Engineer: The target is the SAND domain of Arabidopsis thaliana ULTRAPETALA 1. The site is a patch of strands and neighbouring loops.

Target sequence: EELQEMSGVNVGGDYVEVMCGCTSHRYGDAVARLRVFPTGDLEITCECTPGCDEDKLTPAAFEKHSGRETARKWKNNVWVIIGGEKVPLSKTVLLKYYN

Starting minibinder, 94 residues: NLFKRVFRAMLKKLKEAFKEIEEIVKKNPEATIYQFIRDKNGREVKEKTFSPKELKKAFKEIVEVLRKDPFVYIYLRVVDKDGRPLMGKLLHPQ

Here is the predicted structure of the unmutated complex.
Amino acid sequence: EELQEMSGVNVGGDYVEVMCGCTSHRYGDAVARLRVFPTGDLEITCECTPGCDEDKLTPAAFEKHSGRETARKWKNNVWVIIGGEKVPLSKTVLLKYYN
Amino acid sequence: NLFKRVFRAMLKKLKEAFKEIEEIVKKNPEATIYQFIRDKNGREVKEKTFSPKELKKAFKEIVEVLRKDPFVYIYLRVVDKDGRPLMGKLLHPQ
Repeated sequence: EELQEMSGVNVGGDYVEVMCGCTSHRYGDAVARLRVFPTGDLEITCECTPGCDEDKLTPAAFEKHSGRETARKWKNNVWVIIGGEKVPLSKTVLLKYYN
Repeated sequence: NLFKRVFRAMLKKLKEAFKEIEEIVKKNPEATIYQFIRDKNGREVKEKTFSPKELKKAFKEIVEVLRKDPFVYIYLRVVDKDGRPLMGKLLHPQ
């Protein structure tokens, strides 16, 4: 139900894929696709520019890739769009099974 | 009326983003601008890479997309001549 309110949701094989991003003061917004697996695992593929090679990033790695040099707060710094607003992952159901 | 309200909000965001891009390309005339537009379901509507001299044309093209459907996500990214990021902005409807 909450997934239906998220923008860019695509249901693939065994995962849900949703648009996500991370914002830095220096470079602005970085955007990506977040895959959430039934195991609770998360994978991110960066889409910031054509030819970006960063695939299967952890959320922490994506946070650092986006220009936030201390990648310790990814749950609060990586966001998805819900209802037209950037919502941090920590406030979504996407982390329900995350370890 | 919701259509018109979202269109106006998105147009305002687009104008602000393009003003920012104009300032950046003054200092970086060899910069490249990347854009994509996706619908609310994440499907690609448009993707384009363009130069600073094409800014007015690109702006008008995006406005035409918004006239057809303002419930889209627009990403704008500016890179310098070496591919280093200068700016990125995701515009989304509210």

Analyst: Every structure and binding effect here is computed, not measured.

Engineer: The first swap is Y75L, in binder strand 3. Tyr75 hydrogen-bonds to the backbone of target Asp29 and rests against Asp29, Val31 and Cys48. Is the change predicted to be favourable?

Analyst: No, strongly unfavourable, so the starting design remains the current lead. The mutant has no reliable docked position, so its contacts are unknown. Leucine lacks both the ring and the hydroxyl, and either may matter.

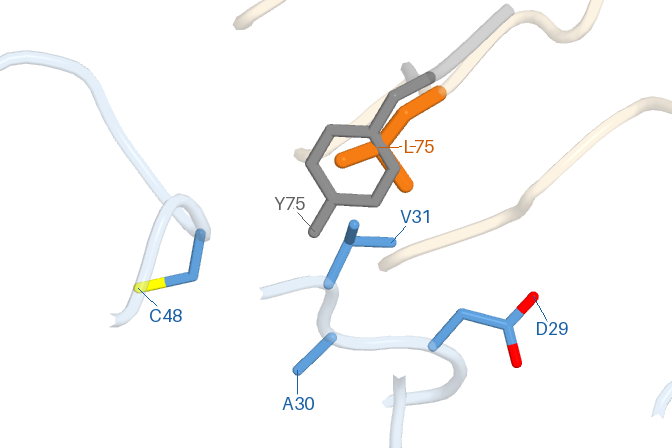
Y75L, with the old side chain in gray, the new in orange, and target Asp29, Ala30, Val31 and Cys48 in blue. Throughout, dashed lines are the polar contacts of just the one model drawn; only those that persist from model to model count as bonds in the text.

Engineer: Binder Leu76, next along, makes no consistent target contact. After L76V, does predicted binding go down?

Analyst: No, it stays about level, and the swap is dropped. Valine makes no lasting contact either, which may explain why, although a few contacts shift elsewhere.

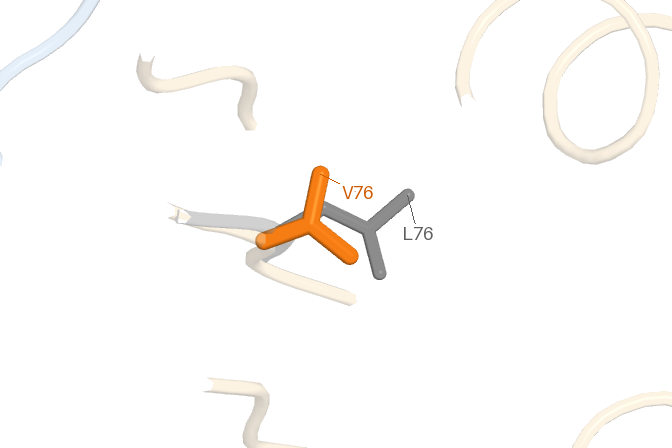
L76V, with no target residue near enough to draw.

Engineer: His92, in a binder loop, touches target Ile81 and hydrogen-bonds to the Gly84 backbone. Does H92F leave predicted binding unchanged?

Analyst: No, it goes up, and this mutant becomes the current lead. Phe92 lies against target Ile81, Gly84 and Lys86, while binder Leu90 gains contact with target Met19. The larger nonpolar ring probably covers enough surface to outweigh the lost hydrogen bond.

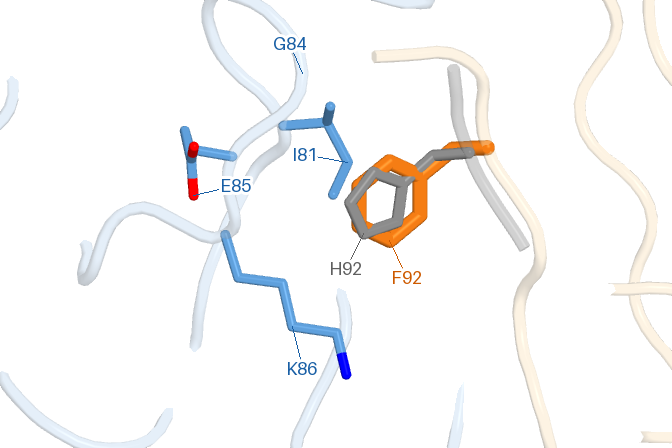
H92F beside target Ile81, Gly84, Glu85 and Lys86.

Engineer: Next come F36L, K60R, Y73N and V79L together. Binder Phe36, in strand 1, touches target Val31, while Lys60, in helix 2, has no regular partner. In strand 3, Tyr73 hydrogen-bonds to target Ser7 and contacts Ser7, Met19 and Ile81, and binder Val79 grazes target Thr49. Tell me whether these affect binding.

Analyst: They seem to: predicted binding improves, and all four carry forward. Leu36 now meets target Glu47, and Leu79 settles against target Thr49. Asn73 keeps the bond to target Ser7 and the Met19 contact, while Arg60 stays unengaged. A closer fit to the target's loop may help, but no single swap can take the credit.

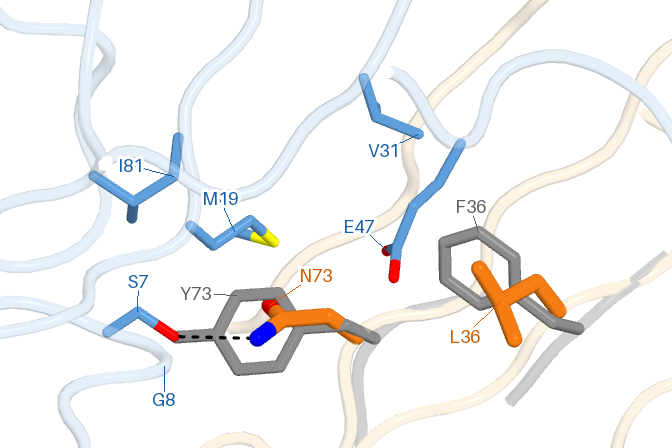
Y73N and F36L with target Ser7, Met19, Val31, Glu47 and Ile81.

Engineer: Met87, in binder strand 4, only brushes target Tyr27. Which is predicted to bind more tightly, the M87F mutant or the current lead?

Analyst: Neither; they look equivalent, so methionine stays. Phenylalanine also just skims Tyr27, apparently too lightly for the rings to pack usefully.

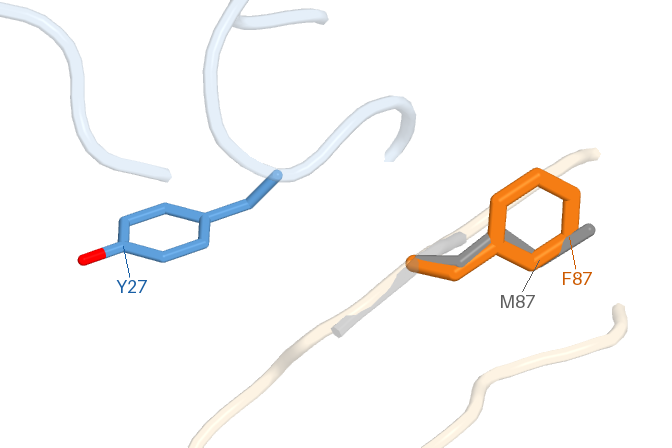
M87F near target Tyr27.

Engineer: The binder's own Glu47, in strand 2, has no stable target contact. Is E47K favourable?

Analyst: Yes, slightly favourable in the prediction, and it joins the current lead. Lys47 has no stable contact either, but binder Tyr34 gains a hydrogen bond to the backbone of target Glu47. Any benefit of the charge reversal is probably indirect.

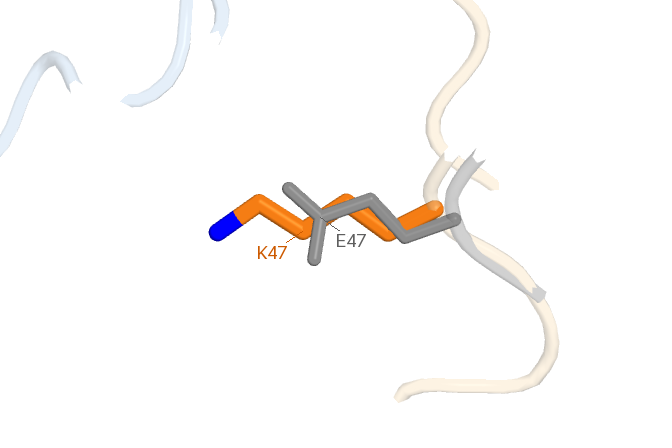
E47K, with no target residue within drawing distance.

Engineer: Binder Thr49, also in strand 2, just reaches target Pro50. Does predicted binding fall with T49V?

Analyst: No, it holds steady, and threonine stays. Val49 packs against Pro50, but binder Leu79, which touches that proline in the current lead, loses it. The changes may cancel.

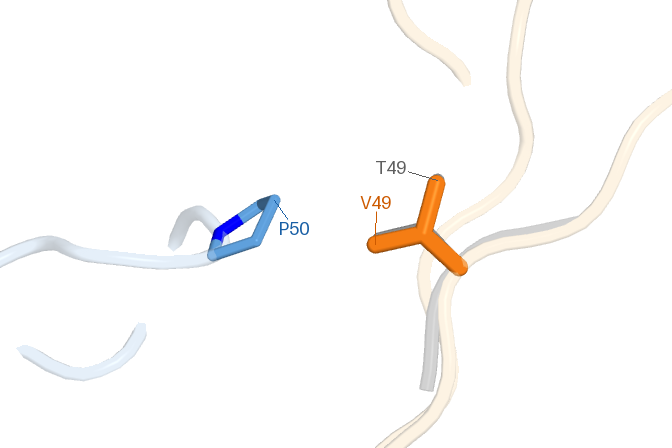
T49V beside target Pro50.

Engineer: Ala17, in binder helix 1, has no persistent target contact. Does A17T leave binding unchanged?

Analyst: Yes, predicted binding is essentially unchanged, and alanine stays. Threonine finds no target partner either, the likely reason.

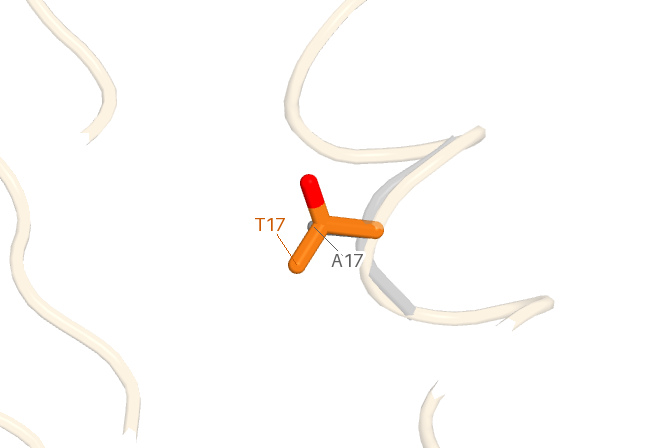
A17T, with no target residue close enough to show.

Engineer: Y75I returns to the binder tyrosine that bonds to target Asp29 and touches Val31 and Cys48. Tell me whether it affects binding.

Analyst: It seems to: modelled binding weakens, so Tyr75 stays. Ile75 touches only Val31. Binder Tyr34 and Asn73 lose their hydrogen bonds, and gains elsewhere, including a salt bridge from binder Lys47 to target Asp53, don't compensate. Like leucine, isoleucine probably lacks the reach and hydrogen bonding this spot calls for.

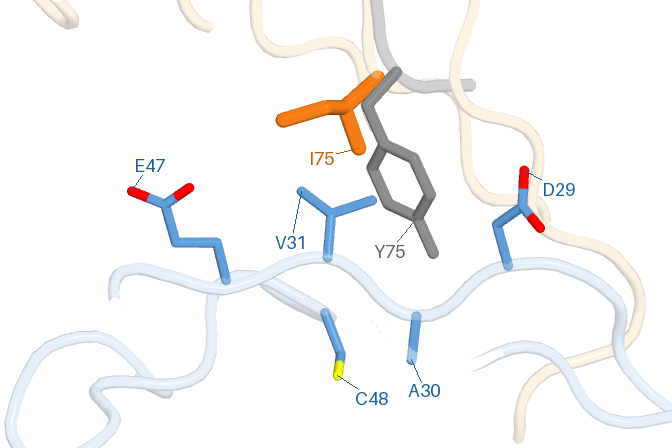
Y75I among target Asp29, Ala30, Val31, Glu47 and Cys48.

Engineer: Arg77, in binder strand 3, hydrogen-bonds to the backbone of target Asp29 and leans on Cys48. Compare R77K with the current lead: which is predicted to bind more tightly?

Analyst: The current lead, so arginine stays. Lys77 bonds to the backbone of target Cys48 instead, and touches Cys48 and Thr49. Both side chains are positive, suggesting that arginine's reach and branched tip matter beyond charge alone.

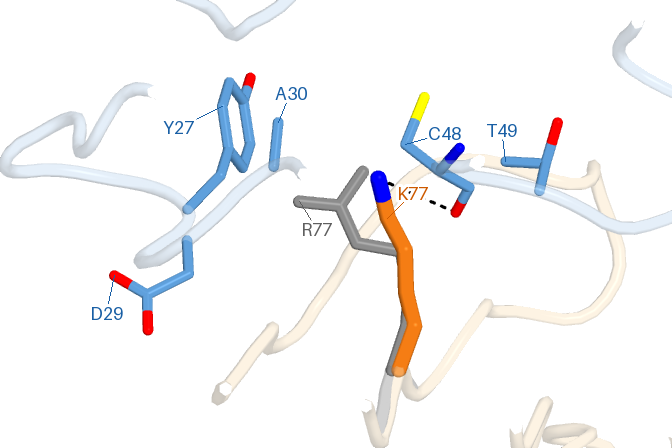
R77K with target Tyr27, Asp29, Ala30, Cys48 and Thr49.

Engineer: Leu90, in binder strand 4, nestles against target Met19, Val31, Trp79 and Ile81, and its backbone bonds to Asp29. Is L90I a favourable swap?

Analyst: It is predicted to be neutral and isn't kept. Ile90 retains the backbone bond and most of the packing, trading Ile81 for Asp29. This hydrophobic patch seems to accept either shape.

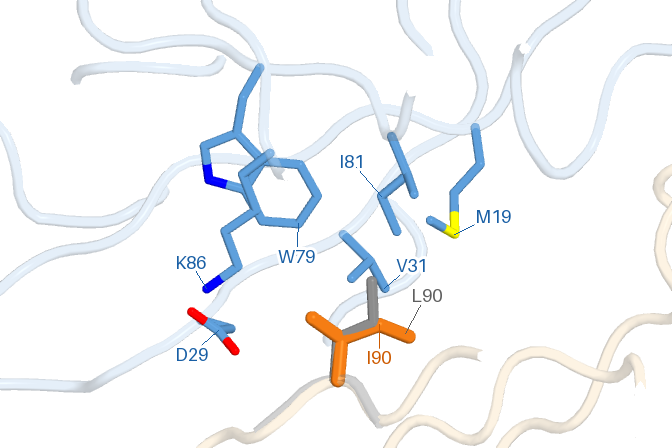
L90I against target Met19, Asp29, Val31, Trp79 and Ile81.

Engineer: Now Y34W, N41D, K89N and L90F come together. Binder Tyr34, in strand 1, bonds to the backbone of target Glu47 and covers Cys48, Thr49 and Pro50. Binder loop residue Asn41 skims target Gly8, Val9 and Asn10. In strand 4, Lys89 grazes target Asp29, and Leu90 occupies that hydrophobic patch. Does predicted binding drop?

Analyst: Yes, it drops, and none is kept. Trp34 keeps its hydrogen bond but loses Cys48, Phe90 keeps all of leucine's partners, and Asp41 and Asn89 remain marginal. The contacts don't clearly explain the loss. Bulkier rings or the more negative charge could contribute.

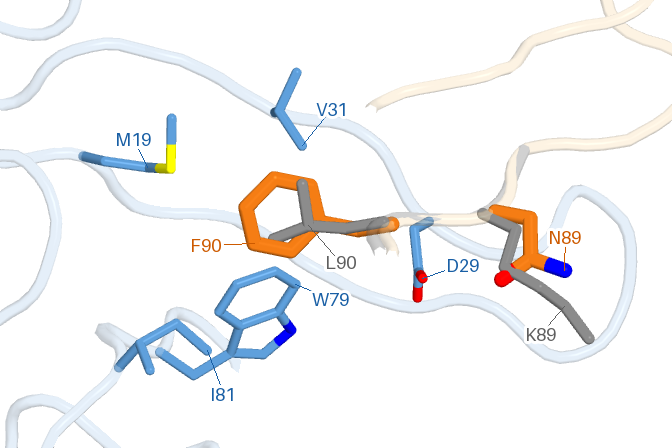
L90F and K89N with target Met19, Asp29, Val31, Trp79 and Ile81.

Engineer: Another mutant combines G42A, N73L, L90K and F92D. Binder loop residue Gly42 brushes target Gly8, and Asn73 bonds to target Ser7 and touches Met19. Leu90 sits on the hydrophobic patch, and Phe92 on target Ile81, Gly84 and Lys86. Is predicted binding unchanged?

Analyst: No, it falls sharply, and the current lead stands. No dependable bound arrangement emerges. Putting charges on largely nonpolar surface is a plausible cause, and leucine cannot make asparagine's side-chain hydrogen bond, but these effects can't be separated.

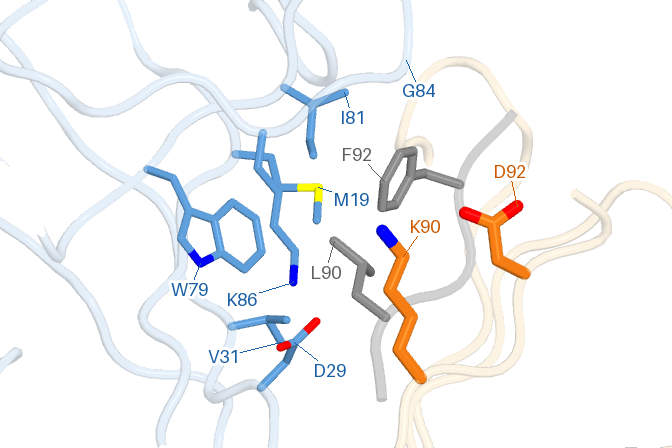
L90K and F92D with target Met19, Val31, Trp79, Ile81, Gly84 and Lys86.

Engineer: Y75V puts valine where binder Tyr75 meets target Asp29, Val31 and Cys48. Tell me whether that affects binding.

Analyst: It appears to: computed binding weakens, and the swap is dropped. Val75 reaches only Val31, and binder Tyr34 and Asn73 again lose their hydrogen bonds. As with leucine and isoleucine, the missing ring and hydroxyl are the likely cause.

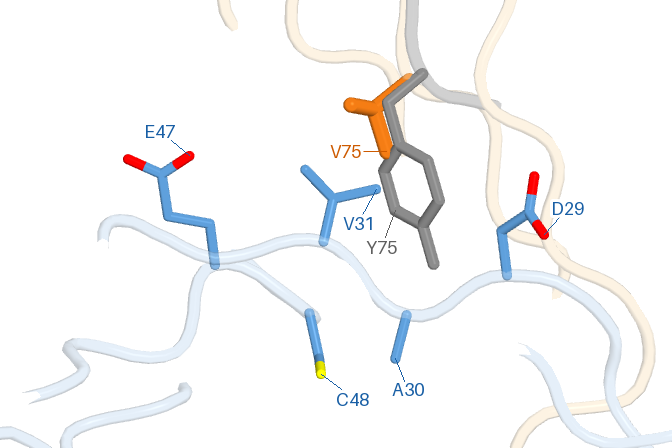
Y75V among target Asp29, Ala30, Val31, Glu47 and Cys48.

Engineer: Which design is best overall?

Analyst: The one carrying F36L, E47K, K60R, Y73N, V79L and H92F. It is predicted to bind far better than the start, with moderate confidence in its interface.

Final sequence: NLFKRVFRAMLKKLKEAFKEIEEIVKKNPEATIYQLIRDKNGREVKKKTFSPKELKKAFREIVEVLRKDPFVNIYLRVLDKDGRPLMGKLLFPQ

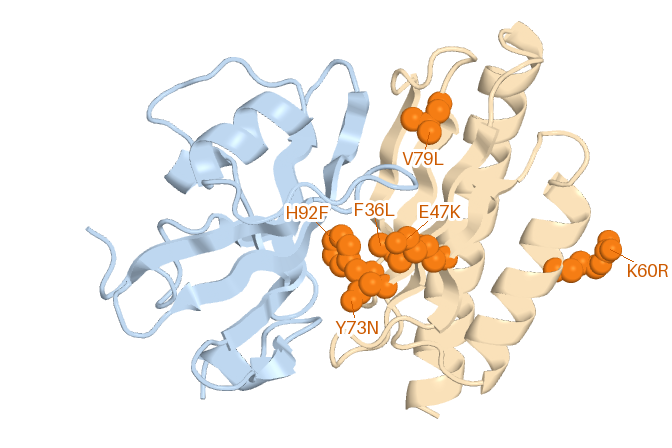
The final complex, with the target pale blue, the binder pale orange and the changed side chains as orange spheres.

Engineer: What does this target want from a binder?

Analyst: The predictions favour backbone pairing supported by side-chain packing. Binder Gly88 pairs with target Tyr27 and Asp29, and binder Lys40 with target Gly8. At the centre, they favour tyrosine at binder position 75 and arginine at 77, both bonding to the backbone of target Asp29.

On one side, they favour nonpolar cover: leucine or isoleucine at 90 over target Met19, Val31 and Trp79, and phenylalanine at 92 against target Ile81. On the other, binder Tyr34, Leu36 and Leu79 line the target loop from Glu47 to Pro50, and binder Arg38 forms a salt bridge with target Glu47, though their individual worth is untested.

The predictions argue against aliphatic residues at 75 and lysine at 77. They also caution against charges at 90 and 92, although that evidence comes from a combined mutant.